The target was a response regulator transcription factor from Streptomyces sp. RTd22.

Target sequence: MTAPHRTEDMRLRRRSAMTPSNVESEGFSVTTRGPGRPRLSSRERDSLQLMARGMTTAEAAAELDVMVATVTKHLMHASGKLGCDDRAAMVHEAYRLLELDPPEQSAEWDEVIITARQHYVLQRLANGQTVMPDEERALMAVLDARSRSHLITRGWQIGRLSSARQETPSPTASQVPRGQEISTRVR

Starting minibinder sequence: MSLVEEIAEFIKEKMKEPDMEKGIEEVKEFLREKIGGLSQSEKVRIIAELAEKVTEIAAKLEEEGPPELEPKIFEFYARVMKFFKKLLQ

A model of the two together, with the target as the first chain:
């Protein structure tokens, strides 16, 4: 009768024991559109959180004391539930949906400044879109990120990614929204 | 080499291709060619075996390869798994 909605998993969690679709899909990535979206399991959240912290899949497997393929399967199931196949986009979406607690901003990152172009690149990566490899590498260096997924976490830490939905710019000559430049958090 | 092993090896090689979109389309065509004419029960059996084998292949490539390639390998893998599910519908 009582679902485990009392936050073993950080936030309100829906266990769909008796809903009309009543299936947490197994094995393959399945997205079910119903009254509520499928929630991540604790194992799926644990795996994705370690990716968000910059671990490789092998490091995450060691941390969780499981096989690498087990982590891969958990991430695949999370991919289906989050509706994205790109690992960095999965981290961003998990933060947006509060399936993972967004990182707290720390004082050491309050002074980090990125350009308007770098902010745009970060937003593209968060949406699973292609960016120039040189720009990705430079941004990872600036934000001291170990991986693309970790770079998303860094973007949240410095306040340049958020739950607000970013609209696609109009297809004009400019690909960088100049009038939308986020105020620099200078300390 | 069994049919499952042949398909799994083909997928493994395409995971290494620089052009992910082309690799995905080639995997889709290869699967349609190799199993498209089989009964539904045979497709279910073959795809279940492939799903396990391809998961192990992706995990191994992530473990043994450069860490910066993990997101590409994973995205390829996730899209192949989605296609497997489509073939069973």
């Amino acid at each position: 009768m009582t679902a485990p909605h009392r936050t073993e998993d950080m936030r309100l969690r829906r266990r769909s024991a008796m809903t009309p679709s009543n299936v947490e899909s197994e094995g393959f990535s399945v997205t079910t559109r119903g009254p509520g979206r499928p929630r991540l399991s604790s194992r799926e959240r644990d795996s994705l959180q370690l990716m968000a912290r910059g671990m490789t899949t092998a490091e995450a497997a060691a941390e969780l004391d499981v096989m690498v393929a087990t982590v891969t399967k958990h991430l695949m199931h999370a991919s289906g539930k989050l509706g994205c196949d790109d690992r960095a986009a999965m981290v961003h979406e998990a933060y947006r949906l509060l399936e993972l607690d967004p990182p707290e901003q720390s004082a050491e990152w309050d002074e980090v400044i990125i350009t308007a172009r770098q902010h745009y690149v970060l937003q593209r990566l968060a949406n699973g879109q292609t960016v120039m490899p040189d720009e990705e590498r430079a941004l990872m260096a600036v934000l001291d990120a170990r991986s693309r997924s970790h770079l998303i976490t860094r973007g949240w830490q410095i306040g340049r990614l958020s739950s607000a939905r970013q609209e696609t710019p109009s297809p004009t000559a400019s690909q960088v929204p100049r009038g939308q430049e986020i105020s620099t958090r200078v300390r | 080499m069994s049919l499952v092993e042949e398909i799994a090896e083909f997928i493994k090689e395409k995971m290494k291709e620089p052009d992910m979109e082309k690799g995905i389309e080639e995997v889709k065509e290869f699967l349609r060619e190799k199993i498209g004419g089989l009964s539904q029960s045979e497709k279910v059996r073959i795809i279940a075996e492939l799903a396990e084998k391809v998961t192990e292949i992706a995990a191994k490539l992530e473990e043994e390869g450069p860490p910066e390639l993990e997101p590409k390998i994973f995205e390829f893998y996730a899209r192949v798994m989605k296609f497997f599910k489509k073939l069973l519908q």

All structures were computed, and each change in binding reflects a model's assessment of the variant's interface rather than a measurement.

Round 1 introduced T55E and E56F into the starting design, and the pair was annotated as strongly affinity-reducing by prediction. Both positions lie in binder helix 3, where T55 had rested against target K73 and E56 had only grazed target A69. The variant could not be placed reliably on the target, so its contacts were unknown. A charge at position 55 or a bulky ring at 56 may have suited this surface poorly. The starting design remained the running best.

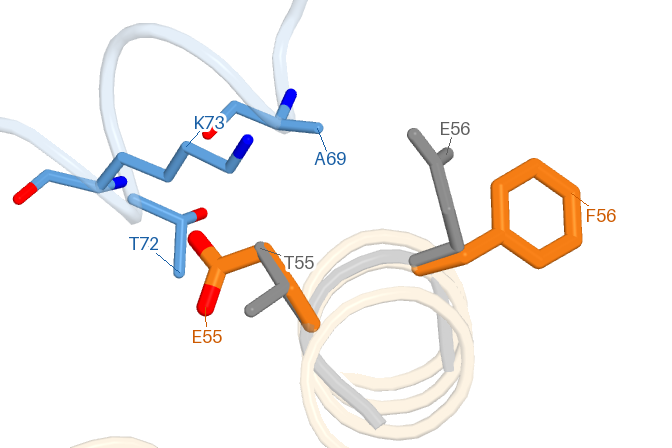
T55E and E56F overlaid on the earlier pose near target A69, T72 and K73, with old side chains in gray, new ones in orange and target residues in blue. In every panel, a dashed line is a polar contact in that particular model; the text follows the consensus of the predictions, so the two can differ.

In round 2, E62M was swapped into the running best and greatly boosted predicted binding. In binder helix 3, E62 had formed hydrogen bonds to target T57 and T72 and a salt bridge with target R87. Methionine gave up these polar interactions and lay against the same threonines. Because binder E70 also engaged T57 and R87, a second carboxylate there may have been redundant and costly to bury, whereas a flexible nonpolar chain could cover the threonine methyl groups. E62M was carried forward.

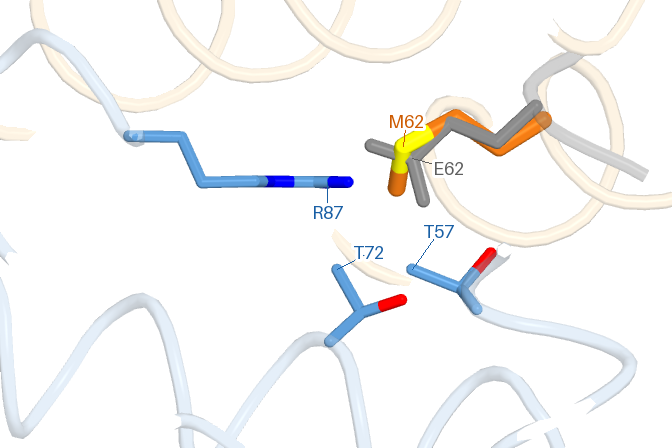
E62M beside target T57, T72 and R87.

With A59E, E70D, Y77W and K82R in place in round 3, predicted binding was far weaker than for the running best. Binder A59, in helix 3, had sat against target V68 and A69. In helix 4, E70 had contacted target T56, hydrogen-bonded to T57, including its backbone, and formed a salt bridge with R87. Binder Y77 had lain against target T72 and M76, while K82 only brushed target D85. No dependable complex emerged. Crowding at position 59 and shortened reach at 70 were both plausible causes, and none of the mutations was kept.

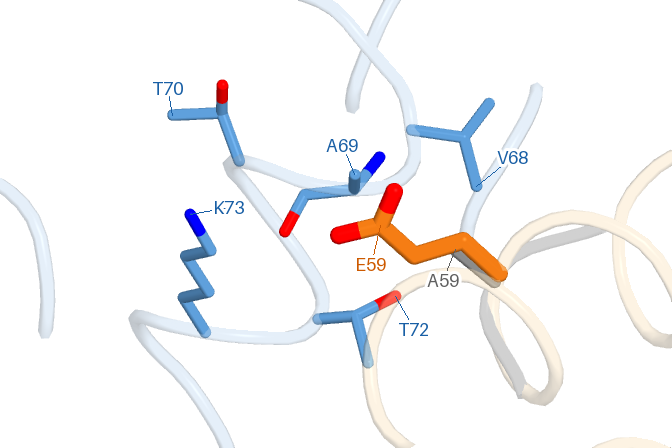
A59E overlaid on the earlier pose, with target V68, A69, T70, T72 and K73.

The round 4 variant, carrying T55L and F74K, was predicted to engage the target much less strongly than the running best did. In binder helix 4, F74 had nestled among target L75, M76, S79, R87 and M90. The variant moved to another site, where its K74 touched target M132 and formed a salt bridge with D134, and its L55 met target T130, M132 and P171 instead of K73. Lysine probably could not replace the ring in its largely nonpolar patch, although a contribution from T55L was not excluded. The variant was discarded.

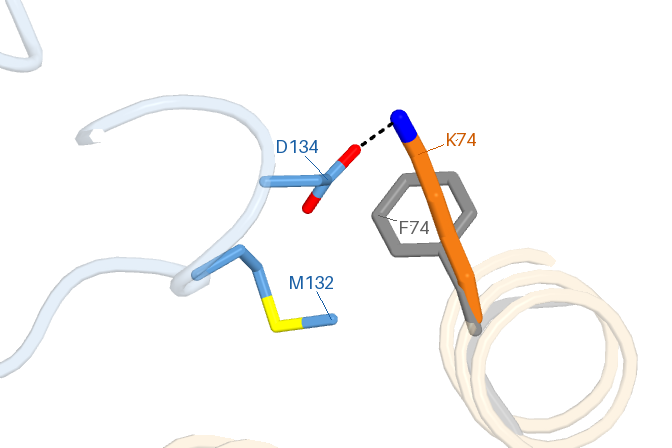
F74K near target M132 and D134, with the old binder superposed on the new pose.

Computationally, the round 5 binder carrying T55Y and Y77K bound very unfavorably compared with the running best. Binder T55 had contacted target K73, and Y77 had covered target T72 and M76. The model found no convincing placement for the variant. Tyrosine may have been too large at position 55, and lysine would have brought a positive charge near the target's methionine and K73. Neither mutation was retained.

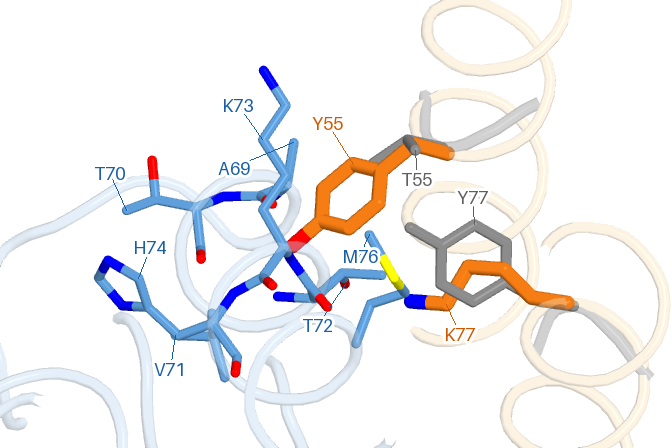
T55Y and Y77K overlaid on the earlier pose, with target A69 through H74 and M76.

In round 6, the predicted effect of E56Q, A59R, E75D and K82L on binding, judged against the running best, was a large reduction. Binder E56 and K82 had made only glancing contacts, with target A69 and D85 respectively. Binder E75, in helix 4, had lain against target D85 and D86, close to the like charge of D86, and aspartate retained that charge. Arginine at 59 put a long side chain where alanine had fitted against target V68 and A69. With the pose unresolved, these liabilities remained inferences, and the running best was unchanged.

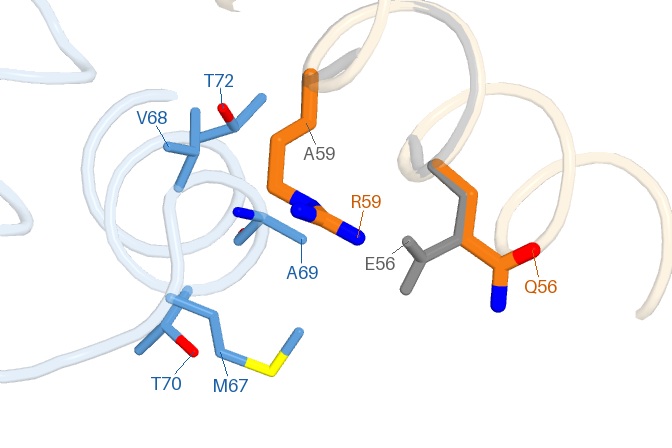
A59R and E56Q overlaid on the earlier pose, with target M67, V68, A69, T70 and T72.

Round 7 combined E70D and E75I, whose computed annotation was strongly affinity-reducing. No reliable pose was obtained. Aspartate is one methylene shorter than glutamate and may have failed to reach target T57 and R87 as binder E70 had. Isoleucine removed the negative charge near target D86 but offered no hydrogen bonds to that acidic loop. Both mutations were dropped.

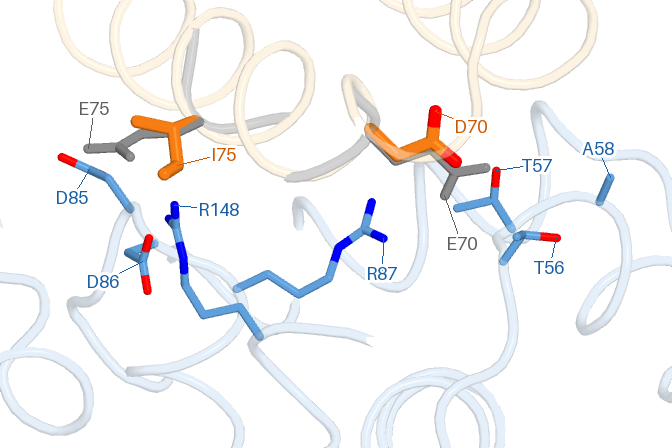
E70D and E75I overlaid on the earlier pose, with target T56, T57, A58, D85, D86, R87 and R148.

Introduced together in round 8, E63D and E70D severely impaired predicted binding. Binder E63, in helix 3, had leaned on target V68, and E70 had bonded to target T57 and R87. Both mutations preserved charge while shortening the side chain, yet the complex could no longer be modelled with confidence. This suggested that reach mattered at one or both positions, or that aspartate's poorer fit to helices was costly. The variant was set aside.

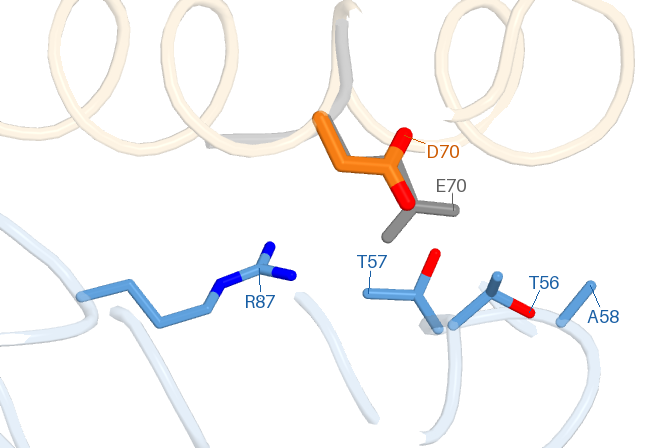
E70D overlaid on the earlier pose, with target T56, T57, A58 and R87.

With K60E, E63K, F74E and A78D in round 9, modelled binding was much weaker than for the running best. Binder K60 had made no consistent target contact, while E63 had touched target V68. F74E put a carboxylate where the ring had met target L75, M76 and M90, and A78D put another where alanine had lain against target D85. The resulting pose was uncertain, but burial of charge and repulsion between acids were reasonable explanations. Nothing was carried forward.

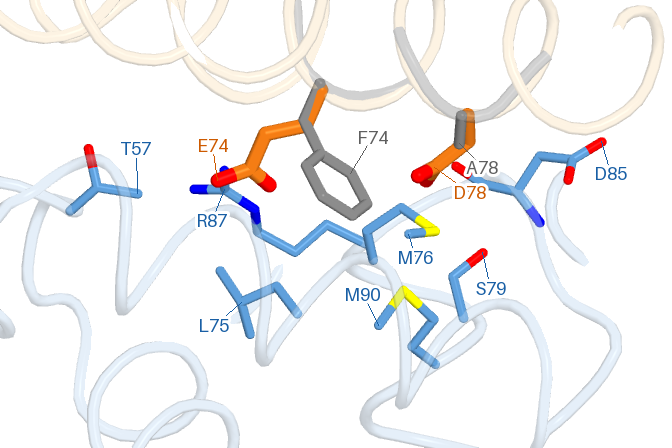
F74E and A78D overlaid on the earlier pose, with target T57, L75, M76, S79, D85, R87 and M90.

In round 10, the R79Y variant was predicted to engage the target far less strongly than the running best did. Binder R79, in helix 4, had rested against target D85, and this mutation alone left the model without a credible pose. Although no salt bridge had been present, arginine probably helped offset the negative charge of the target loop, which a neutral, rigid tyrosine could not do. R79 was retained.

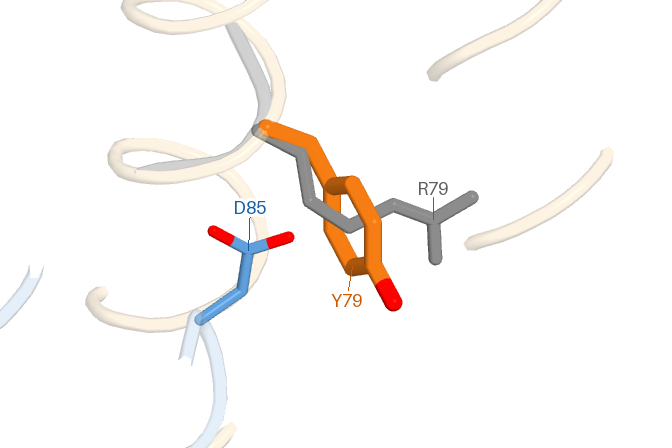
R79Y overlaid on the earlier pose beside target D85.

The round 11 binder, carrying A59T, E70L, R79K and K82Q, was computed to bind very unfavorably compared with the running best. Leucine could not reproduce the bonds from binder E70 to target T57 and R87, and threonine added a branch against target V68 and A69. Near target D85, R79K kept its positive charge while K82Q lost one. No trustworthy pose was available to distinguish these effects, and the set was rejected.

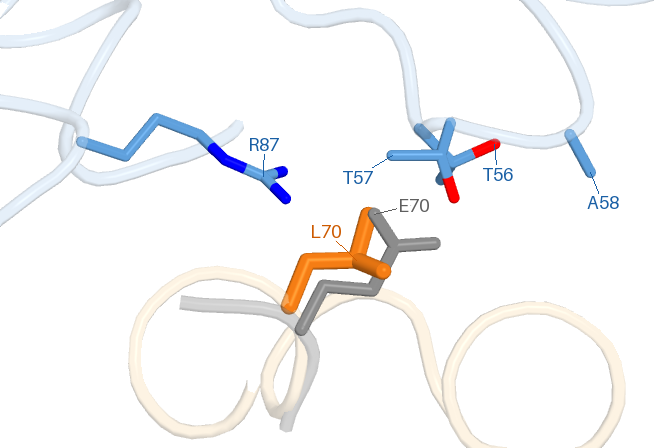
E70L overlaid on the earlier pose, with target T56, T57, A58 and R87.

In round 12, the expected effect of E70M and M81A was a steep reduction in binding relative to the running best. Methionine at 70 lacked the carboxylate that had engaged target T57 and R87, and alanine shortened binder M81, in helix 4, which had contacted target M76. The variant had no well-defined placement. The glutamate-to-methionine exchange favored at position 62 thus did not appear to transfer to 70, although M81A may have shared in the loss. Neither was kept.

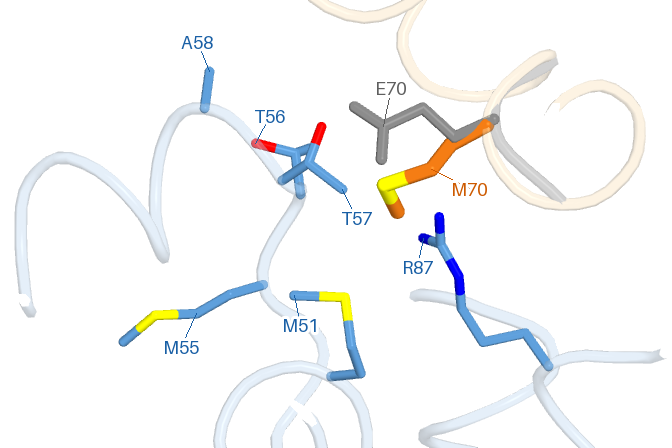
E70M overlaid on the earlier pose, with target M51, M55, T56, T57, A58 and R87.

Round 13 paired A51Q with E75Q, and the predicted annotation was affinity-enhancing. Position 51, in binder helix 3, had no persistent target contact before or after. Binder Q75 still lay against target D85 and D86, but shed the like charge and gained a hydrogen bond to D85. Binder R79 also formed a salt bridge with D85. Replacing an acid with a similarly sized hydrogen-bond donor was the likelier source of the gain, though it was not tested alone. Both mutations entered the running best.

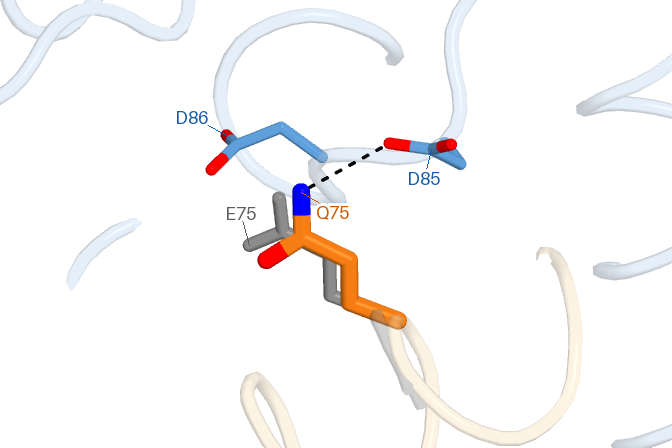
E75Q beside target D85 and D86.

Swapped into the running best in round 14, E63A, E70L, F74I and Q75R sharply impaired predicted binding. They altered the binder's contacts with target V68, the T57 and R87 site, the patch around L75 and M90, and the acidic loop, respectively. The model could not settle on a pose. Arginine might have complemented target D85 and D86, but any benefit may have been outweighed by losing the E70 carboxylate and the F74 ring. The mutations were not retained.

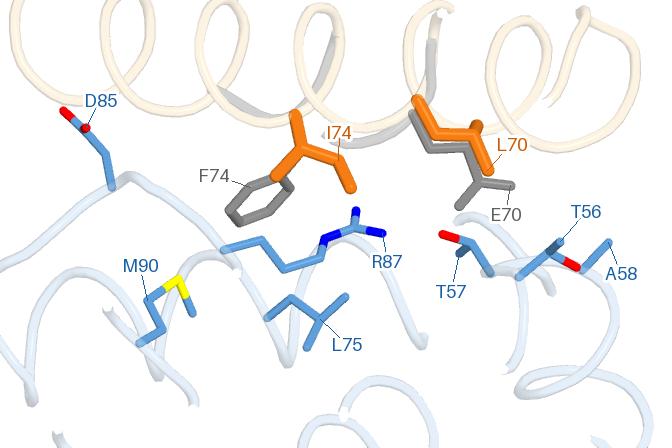
F74I and E70L overlaid on the earlier pose, with target T56, T57, A58, L75, D85, R87 and M90.

With T55I, Y77F, K85M and K86E in place in round 15, predicted binding was stronger than for the running best. Binder I55 lay against target T72 and K73, as T55 had by then, but with a more nonpolar branched side chain. Binder F77 only skimmed target M76, where Y77 had contacted both T72 and M76, and binder A59 gained contact with T72. Binder positions 85 and 86, in helix 4, had no lasting target contact in either design. A slightly closer fit of helix 3 was possible, but the contacts did not clearly explain the gain or single out a mutation. All four were carried forward.

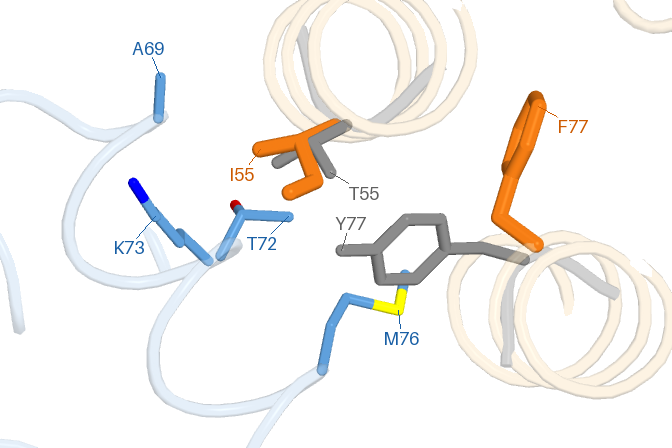
T55I and Y77F near target A69, T72, K73 and M76, with the old binder superposed on the new pose.

The round 15 variant was the best design overall, combining A51Q, T55I, E62M, E75Q, Y77F, K85M and K86E. Its interface was modelled with confidence, and its predicted binding was far better than that of the starting design.

Final minibinder sequence: MSLVEEIAEFIKEKMKEPDMEKGIEEVKEFLREKIGGLSQSEKVRIIAELQEKVIEIAAKLMEEGPPELEPKIFQFFARVMKFFMELLQ

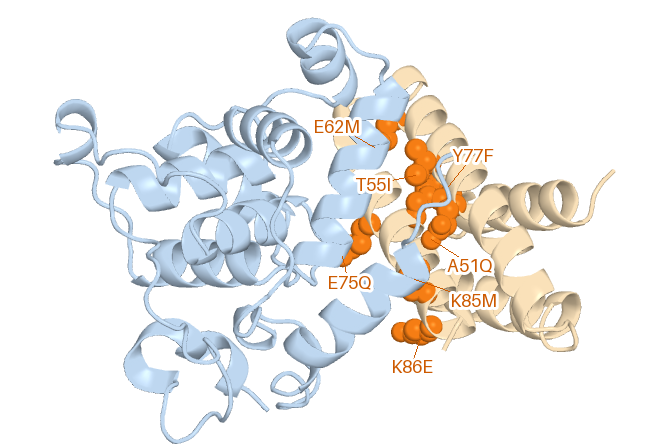
The whole final complex, with the target in pale blue, the binder in pale orange and side chains differing from the start as orange spheres.

Overall, the predictions favored nonpolar binder side chains along the target helix bearing V68, A69, T72 and M76: isoleucine at 55, a small alanine at 59, methionine at 62 and phenylalanine at 77. They favored keeping binder F74 against target L75, M76 and M90, and a full-length glutamate at 70 for target T57 and R87. Binder E52 paired with target K73, and E63 and P67 touched target V68 and T56. Facing the acidic target D85 and D86, the preferred binder residues were glutamine at 75, alanine at 78 and arginine at 79. The predictions argued against acids facing that loop, larger residues at 59, charges at 55 or 77, and replacing E70, F74 or R79. Only E62M and R79Y were tested alone, so the other preferences were inferred from combined mutations and modelled contacts.